# Recognizing a bacterial plasmid stabilization protein

This site on a bacterial plasmid stabilization system protein posed a problem of mixed chemistry. Aromatic rings lay among charged side chains and polar loop backbone, so a binder had to cover greasy surfaces while satisfying the polar groups beside them. All structures here were modeled and all binding outcomes predicted from them, not measured.

Target sequence: MRVDWTATALSDLDAIHAFIAADSPHYATAVVDRFTARCTQISAFPYSGEMVPEYQREDIREVLEYSYRMIYLVAQPVTWVLAVVHGAKPLPETPPTP

Starting antibody Fv: VH: EVQLQQFGAELVKPGASVKISCKASGYTFTNYAIDWVKQSHGKSLEWIGDIYSGDGLTVYNQKFKGKATLTVDKSSSTAYMELRSLTSEDTAIYYCARVRGYAMIHWGQGTSVTVSS VL: DIVMTQSPSSLSVSAGEKVTMSCKSSQSLYEENLDEIFLAWYQQKPGQPPKLLISGASYRASGVPDRFTGSGSGTDFTLTISSVQAEDLAVYYCQNIHLFRKTFGAGTKLELK

This is the structural model for those sequences.
């Protein structure tokens, strides 16, 4: 299963990386590696994440990584990472689209 | 249900070390960080450090570098904090907490460490 | 390091009254890159560990009653309890939740009567 990132999700990742790198470039690299490992999980087991409670759709899943929710859409031929967000921050009323 | 189990008390002598544990259950241990917090009697809370259970990477409050060492054992879902060179100023309750959204969402009951000559 | 200053140190109020307590940080807790406010509130009842009430300055944790409201941005934050109940007797702590620089305020003790 191929995994790809929306422009929104890449922007989320860049912001998280920049925030952490201001204090520790080494830690910022480790965080990117953690998300890469999650993409490998999603690629192999697309339904291994939990359904996102806010959207209540079987095809919109999340995995939790440290302080982040990695939200993805299970689709063919590509599964999409839609966003990477904090647990406290409210999600948009409708899911982001690829 | 998420639980962080800590044992209640340690009585130790000055100059010794103590290693306290925090056993996690009800969630995937390796996906989250554990923070450690000190609360001295009659004093506020002090953050000691953060350890990500997935890769063992740590962030320490500078005040506690050299005093505290954070580790995890993935196979038993247990976080540890070792305090070395104990003095009476280390007498406190020590909490572990699971972090989500940078906040400490679930807390252990605390381990009371008493340093007495 | 970011200093968190809470005031007042204690409050004594009657049940049903509105309570407001202040938390001020020595630096802004707003992170522009993430559009996030790195401020949390905790409640600690006697003999218990702290319990998360609010994160992101205004987002109530699951199971926290609607009478608890957090507000503020930048450096000035408030916790409001709209109608104090007996079970709200506790010390309330604010915290800077920045990953590398977490610091707590000294607390505001809430007493009834």
């Amino acid at each position: 299963m191929r995994v790809d990132w929306t422009a929104t999700a890449l922007s989320d990742l860049d912001a998280i990386h920049a925030f952490i790198a201001a204090d520790s470039p080494h830690y910022a690299t480790a965080v990117v590696d953690r998300f890469t490992a999650r993409c490998t999980q999603i690629s192999a087991f697309p339904y291994s994440g939990e359904m996102v409670p806010e959207y209540q759709r079987e095809d919109i899943r999340e995995v939790l990584e440290y302080s982040y929710r990695m939200i993805y859409l299970v689709a063919q031929p590509v599964t999409w990472v839609l966003a990477v967000v904090h647990g406290a921050k409210p999600l948009p009323e409708t899911p982001p689209t690829p | 249900e998420v639980q962080l189990q800590q044992f209640g008390a340690e009585l130790v002598k000055p100059g010794a070390s103590v290693k306290i544990s925090c056993k996690a259950s009800g969630y995937t241990f390796t996906n989250y960080a554990i923070d450690w917090v000190k609360q001295s009697h009659g004093k506020s809370l002090e953050w000691i450090g953060d350890i990500y259970s997935g890769d063992g990477l740590t962030v320490y409050n500078q005040k506690f570098k050299g005093k505290a060492t954070l580790t995890v054992d993935k196979s038993s879902s247990t976080a540890y904090m070792e305090l070395r060179s104990l003095t009476s100023e280390d007498t406190a309750i020590y909490y572990c907490a699971r972090v989500r959204g940078y906040a400490m969402i679930h807390w252990g009951q605390g381990t009371s460490v008493t340093v007495s000559s | 390091d970011i200093v968190m200053t809470q005031s007042p140190s204690s409050l004594s109020v009657s049940a049903g009254e509105k309570v407001t307590m202040s938390c001020k940080s020595s630096q802004s807790l707003y992170e522009e890159n993430l559009d996030e406010i790195f401020l949390a509130w905790y409640q600690q009842k006697p003999g218990q560990p702290p319990k998360l009430l609010i994160s992101g300055a205004s987002y109530r944790a699951s199971g926290v009653p609607d009478r608890f409201t957090g507000s503020g941005s930048g450096t000035d934050f408030t916790l409001t309890i709209s109608s104090v109940q007996a079970e709200d007797l506790a010390v309330y702590y604010c915290q800077n939740i920045h990953l590398f620089r977490k610091t707590f305020g000294a607390g505001t003790k809430l007493e009834l009567k």

Numbering runs sequentially along each chain. Binder residues carry HC or LC for the heavy or light chain, and unprefixed residues belong to the target.

## Y66 and the loop around A88

The first candidate combined HC D50->N and LC S55->Y. The aspartate had hydrogen-bonded to Y66 and packed against it, while the framework serine grazed A88. The variant was predicted to bind more weakly than the starting design. The tyrosine packed on A88, but the asparagine only brushed Y27 and Y66, suggesting that a neutral amide replaced the carboxylate poorly.

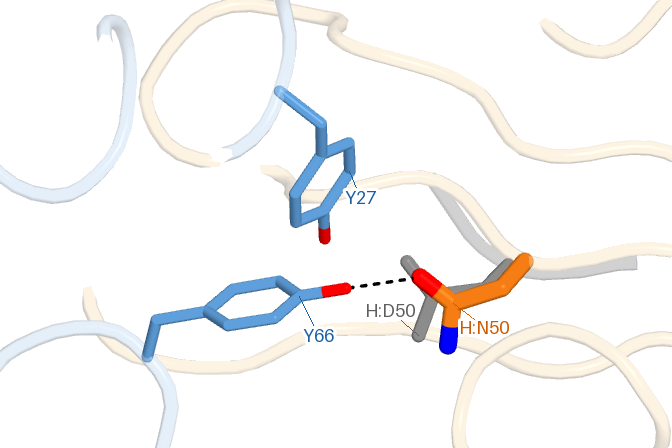
HC D50->N beside Y27 and Y66, with the old side chain gray, the new one orange and target residues blue. Here and below, any dashes link polar atoms that lie close in one sampled model; only those that persist from model to model count as bonds in the text.

Next came HC R100->Y and LC E36->W. The arginine had sat near the like charge of R69, and the glutamate had lain against H86 and K89. With both applied, predicted binding went up, making this the running best. The tyrosine packed on S67 and G87, and the tryptophan covered H86, A88 and K89. Relief of repulsion and broader packing could both have contributed.

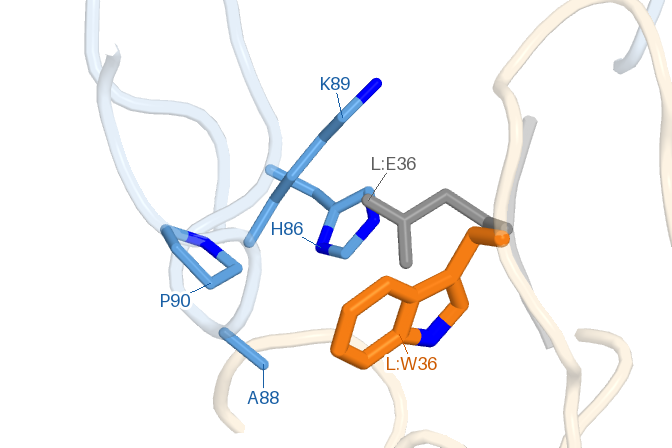
LC E36->W with H86, A88, K89 and P90.

## The aromatic face of F19, Y27 and Y66

HC N31->T altered a residue that hydrogen-bonded to R38 and touched L64, and HC L57->I altered one resting on Y27. The computed call was no real difference, so neither was kept. The threonine made a backbone hydrogen bond with Y66, and the isoleucine preserved the Y27 contact.

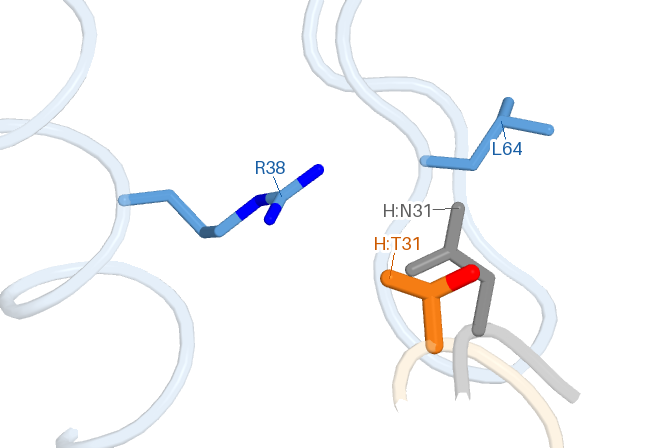
HC N31->T near R38 and L64.

LC F38->Y and LC L99->Y replaced residues packed on F19 and Y27, respectively. The pair was predicted to be strongly detrimental. Yet LC Y38 reached H86 as well as F19, and LC Y99 hydrogen-bonded to Y27 and Y66. These added contacts did not explain the loss.

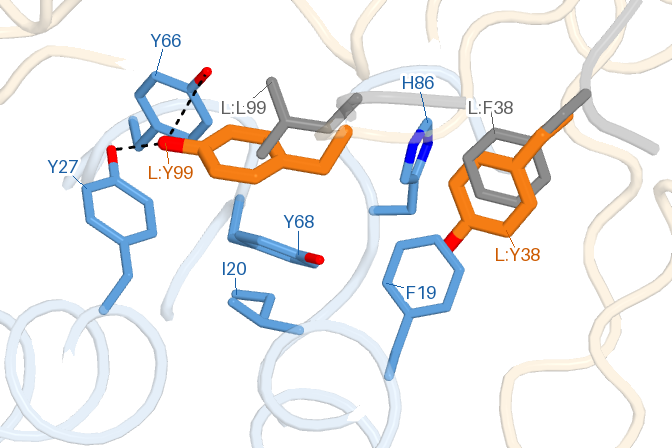
LC L99->Y and LC F38->Y among F19, I20, Y27, Y66, Y68 and H86.

HC Y52->L was paired with LC L99->P. The tyrosine had packed on Y66 and hydrogen-bonded to its backbone and to E65, while the leucine touched Y27. This variant was predicted to bind more tightly and became the running best. HC L52 packed on both Y27 and Y66, LC P99 met F19, and HC D50 gained a hydrogen bond to Y27. Compact nonpolar side chains may have let the surfaces settle together better.

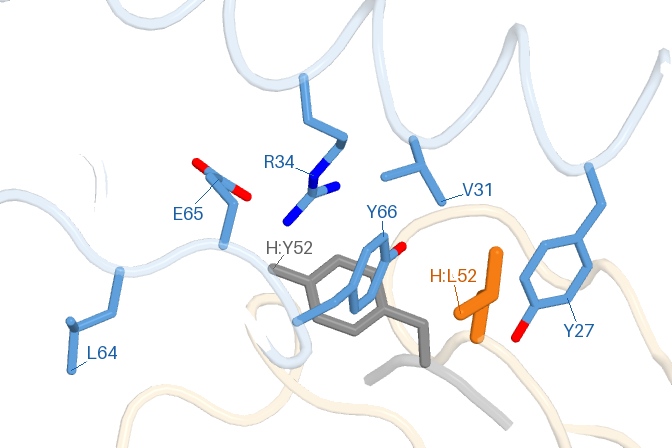
HC Y52->L with Y27, V31, R34, L64, E65 and Y66.

HC L52->I changed that leucine's branching, and LC L34->G removed a side chain covering A15, I16 and F19. Modeled binding fell sharply. The isoleucine still met both tyrosines, but the glycine kept only a backbone bond to K89. Lost hydrophobic cover was a plausible cause, as was the loss of backbone-mediated bonds from HC G54 and HC D55 to Y66.

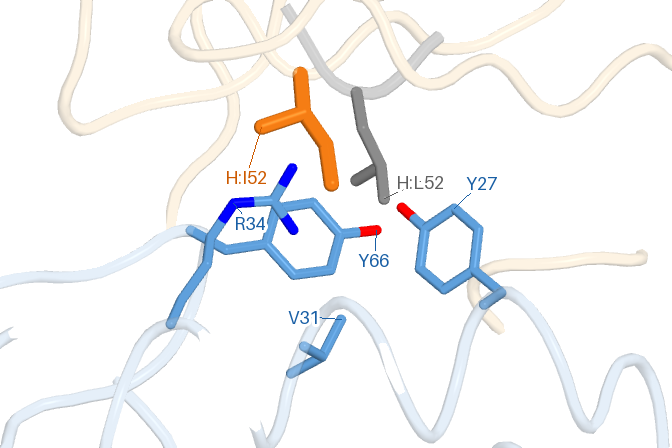
HC L52->I beside Y27, V31, R34 and Y66.

## R34, K89 and the patch from I20 to Y27

HC N31->T returned alongside LC D35->E and LC F38->L. The asparagine by then bonded to R34 and the Y66 backbone, the aspartate hardly reached K89, and the phenylalanine lay on F19. The predicted call was better, and all three edits entered the running best. The longer glutamate formed a salt bridge with K89, an attractive explanation that was never isolated. HC T31 kept the backbone bond and LC L38 the F19 contact, while LC L34 left A15 and I16 and LC N33 settled on A15 and F19.

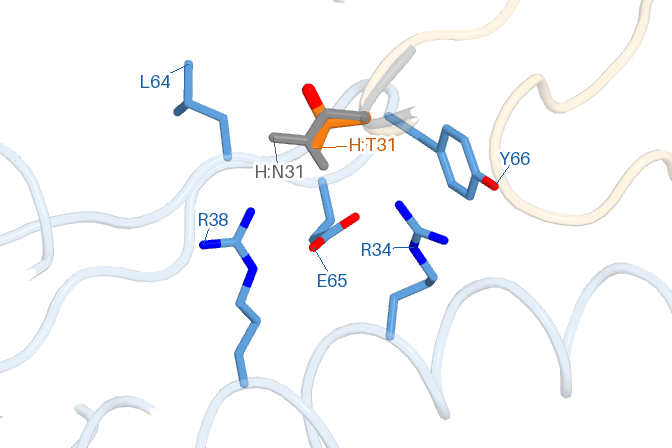
HC N31->T with R34, R38, L64, E65 and Y66.

Another candidate joined HC L52->R, HC V99->I and LC F100->T. The leucine had contacted Y27 and Y66, the valine had skimmed S67, and the phenylalanine had spanned I20, D23, S24 and Y27. The set was predicted to be highly detrimental. The arginine paired with E65 but approached the positive R34, and the isoleucine added nothing. The threonine bonded to D23 and touched Y27, abandoning I20 and S24. New polar bonds apparently could not offset repulsion and lost packing.

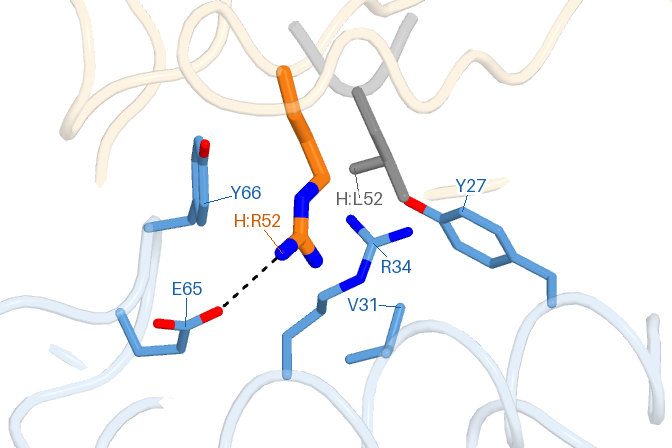
HC L52->R among Y27, V31, R34, E65 and Y66.

HC D55->E lengthened an acid bound to R34 and Y66, HC Y100->L removed the ring on S67 and G87, and LC F100->D put charge on the I20 to Y27 patch. The variant was expected to bind more weakly than the running best. The glutamate kept the salt bridge, but the leucine made only glancing contacts. The aspartate bonded to S24 while facing D23, probably an unfavorable meeting of acids.

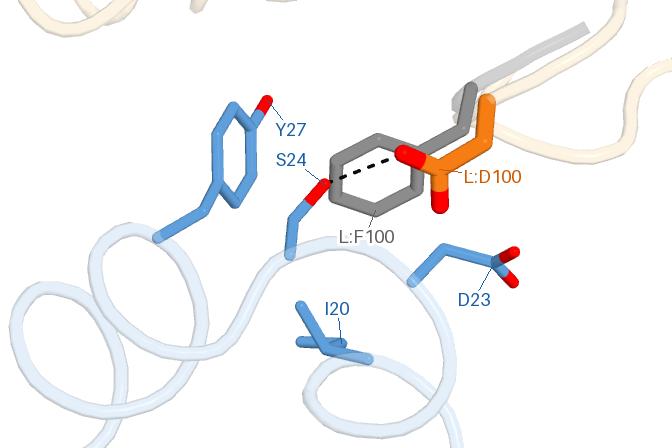
LC F100->D against I20, D23, S24 and Y27.

LC L34->F enlarged a residue then packed on F19 and Y68, and LC F100->Y added a hydroxyl to the ring over I20, D23, S24 and Y27. Together they sent predicted binding far down. Both kept their partners and LC F34 added I16, although LC N33 lost F19. The contacts offered little explanation for so large a drop.

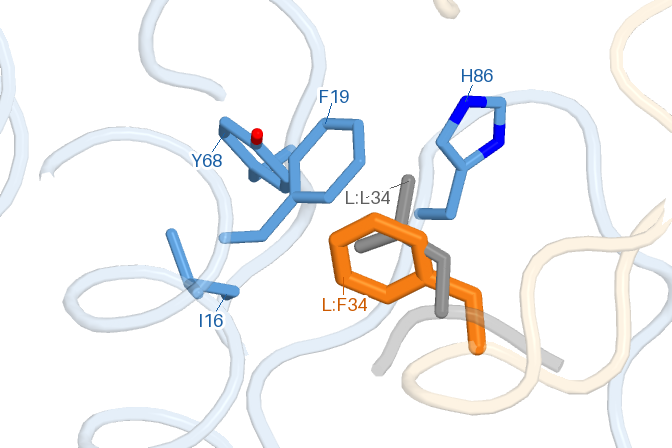
LC L34->F with I16, F19, Y68 and H86.

## Around L64 and the helical face

HC D50->E extended the acid bonded to Y27, while HC Y100->L again replaced the ring on S67 and G87. The modeled call was worse. The glutamate retained its bond, and the leucine packed on L64, S67 and G87. With no partner lost, the cause was unclear, though side-chain shape may have mattered.

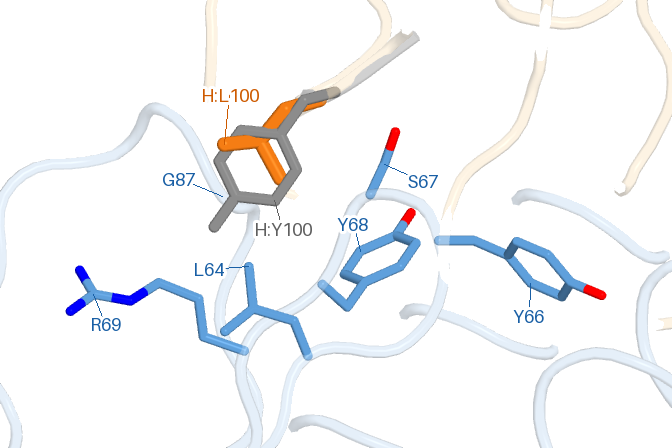
HC Y100->L among L64, Y66, S67, Y68, R69 and G87.

HC D55->L removed the acid that engaged R34 and Y66, and HC V59->M lengthened a residue on Y27. The pair was predicted to be about neutral and was not kept. The leucine packed on A30, and the methionine spread over D23, S24 and Y27. Added packing may have compensated for the missing salt bridge.

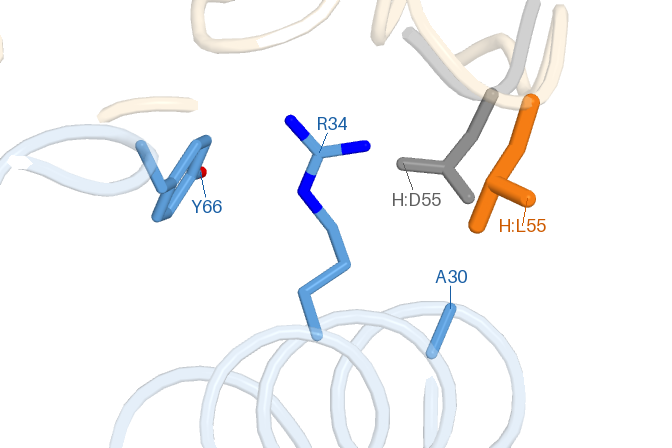
HC D55->L near A30, R34 and Y66.

HC Y32->F changed a ring at the fringe of L64 and Y66, while LC L34->F again replaced the leucine on F19 and Y68. Variant and running best were predicted to bind about equally, so the latter stayed. HC F32 packed on L64, and LC F34 again added I16. This tolerance cast suspicion on LC F100->Y in the earlier pairing, without proving it responsible.

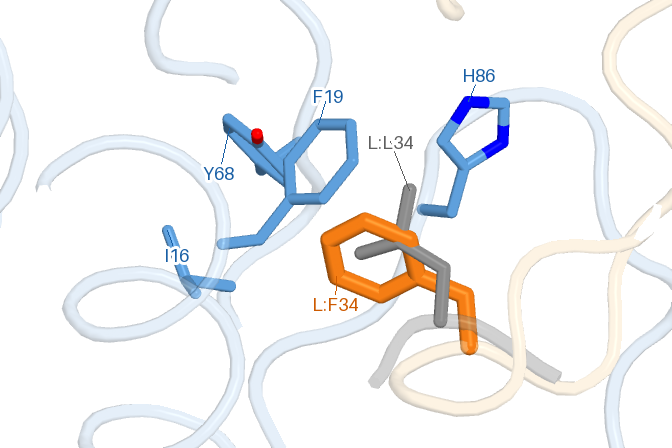
LC L34->F beside I16, F19, Y68 and H86.

HC D50->T altered the hydrogen-bond partner of Y27, and LC E31->N and LC P99->A altered two residues lying on F19. With these edits, computed binding went down. The asparagine stayed on F19, but the alanine scarcely reached it and the threonine had no lasting target contact. The smaller side chains probably fell short of their partners.

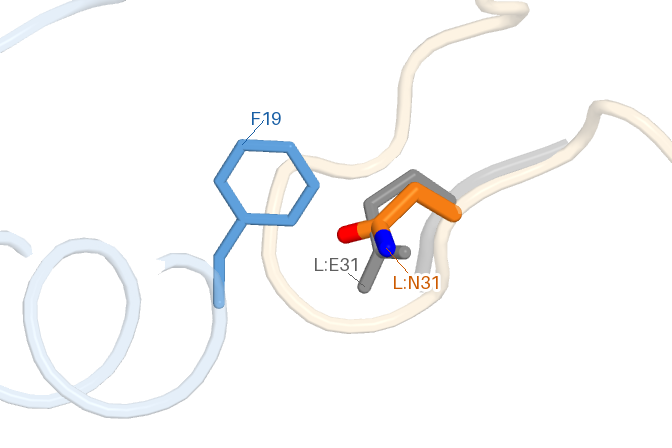
LC E31->N next to F19.

## The stretch from Y66 to Y68 and its neighbor H86

HC G101->R added a side chain where the backbone bonded to S67 and H86, and LC L38->I reshaped a contact with F19. The predicted call was much worse. The arginine packed along H86, G87 and A88 and bonded to the G87 backbone, but the backbone bond to H86 vanished, and the isoleucine lost F19. Crowding may have displaced neighbors, since HC Y100 also left G87.

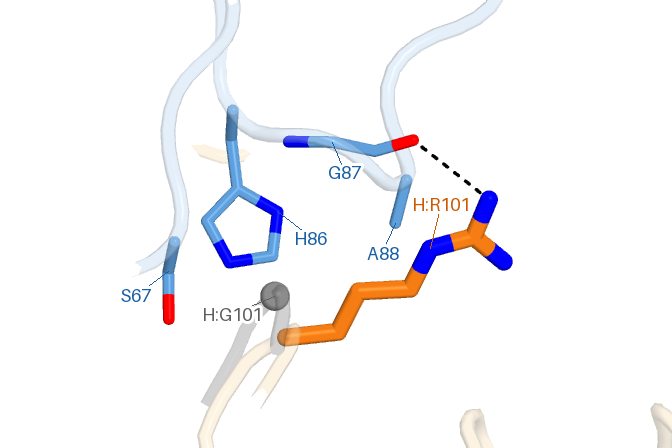
HC G101->R with S67, H86, G87 and A88.

HC T31->M changed a residue bonded through its backbone to Y66, and HC V99->S changed one grazing S67. The pair was expected to be detrimental. The methionine kept the bond and added L64, whereas the serine made no stable target contact. HC D50 lost its bond to Y27, hinting at an indirect disturbance.

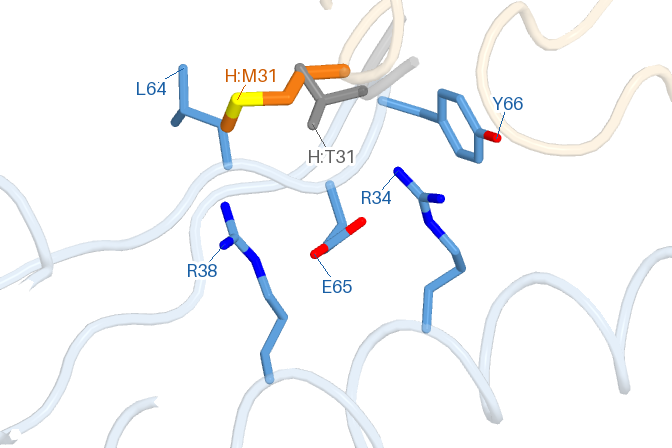
HC T31->M among R34, R38, L64, E65 and Y66.

HC L52->F enlarged the residue on Y27 and Y66. It came with HC Y102->I, replacing a tyrosine that packed on F19, S67, Y68 and H86 and hydrogen-bonded to S67 and Y68. The variant was predicted to bind far more weakly. The phenylalanine traded Y27 for R34, and the isoleucine retained only H86, probably lacking the reach to tie these target segments together.

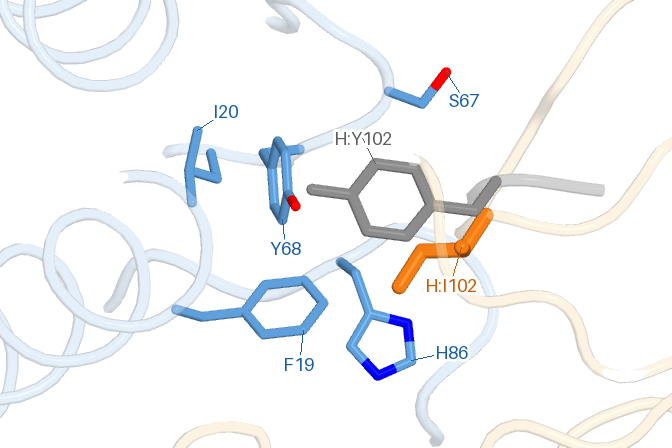
HC Y102->I with F19, I20, S67, Y68 and H86.

HC L57->Y, HC Y100->L and LC S55->G replaced residues that lay on H26 and Y27, lay on S67 and G87, and grazed A88, respectively. Predicted binding dropped steeply. The tyrosine held only H26, the leucine traded G87 for L64, and the glycine lost touch with the target. Several small packing losses may have added up.

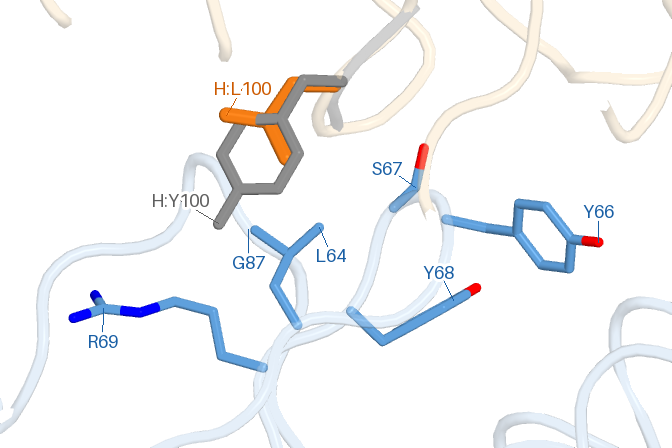
HC Y100->L beside L64, Y66, S67, Y68, R69 and G87.

## What the site asked of a binder

The overall best carried HC N31->T, HC Y52->L, HC R100->Y, LC D35->E, LC E36->W, LC F38->L and LC L99->P. It was predicted to bind far better than the start, with a confidently modeled interface.

Its sequence: VH: EVQLQQFGAELVKPGASVKISCKASGYTFTTYAIDWVKQSHGKSLEWIGDILSGDGLTVYNQKFKGKATLTVDKSSSTAYMELRSLTSEDTAIYYCARVYGYAMIHWGQGTSVTVSS VL: DIVMTQSPSSLSVSAGEKVTMSCKSSQSLYEENLEWILLAWYQQKPGQPPKLLISGASYRASGVPDRFTGSGSGTDFTLTISSVQAEDLAVYYCQNIHPFRKTFGAGTKLELK

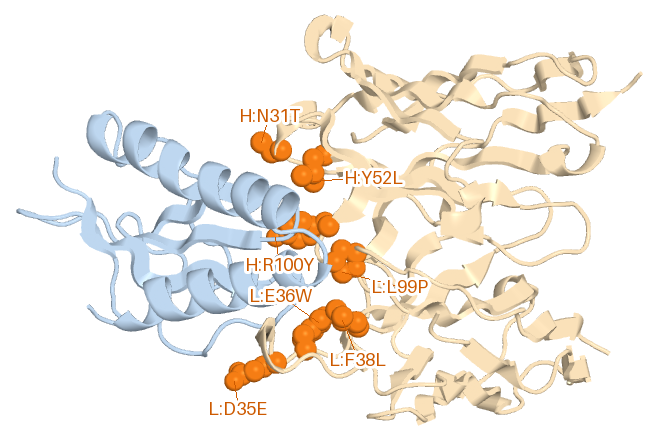
The whole final complex, with the target pale blue, the binder pale orange and side chains differing from the start as orange spheres.

Because edits always came in groups, preferences at single positions remained inferences. The predictions favored aromatic rings on the broad patches: HC Y102 between F19, Y68 and H86, HC Y100 on S67 and G87, LC W36 over H86 to P90, and LC F100 across I20 to Y27. Around the target's own rings they favored compact nonpolar residues, with HC L52 and HC L57 on Y27, and LC L38 and LC P99 on F19, joined by leucine or phenylalanine at LC 34.

The favored polar arrangement had HC D50 bonded to Y27, glycine at HC 101, and opposite charges from LC E35 to K89 and LC R101 to D23. The bridge from HC D55 to R34 appeared replaceable when packing grew elsewhere.

The predictions argued against like charges near R34, R69 or D23, against thinning the cover on F19, and against replacing HC D50, HC L52, HC Y100, HC Y102 or LC F100. Extra contacts alone were a poor guide to predicted binding.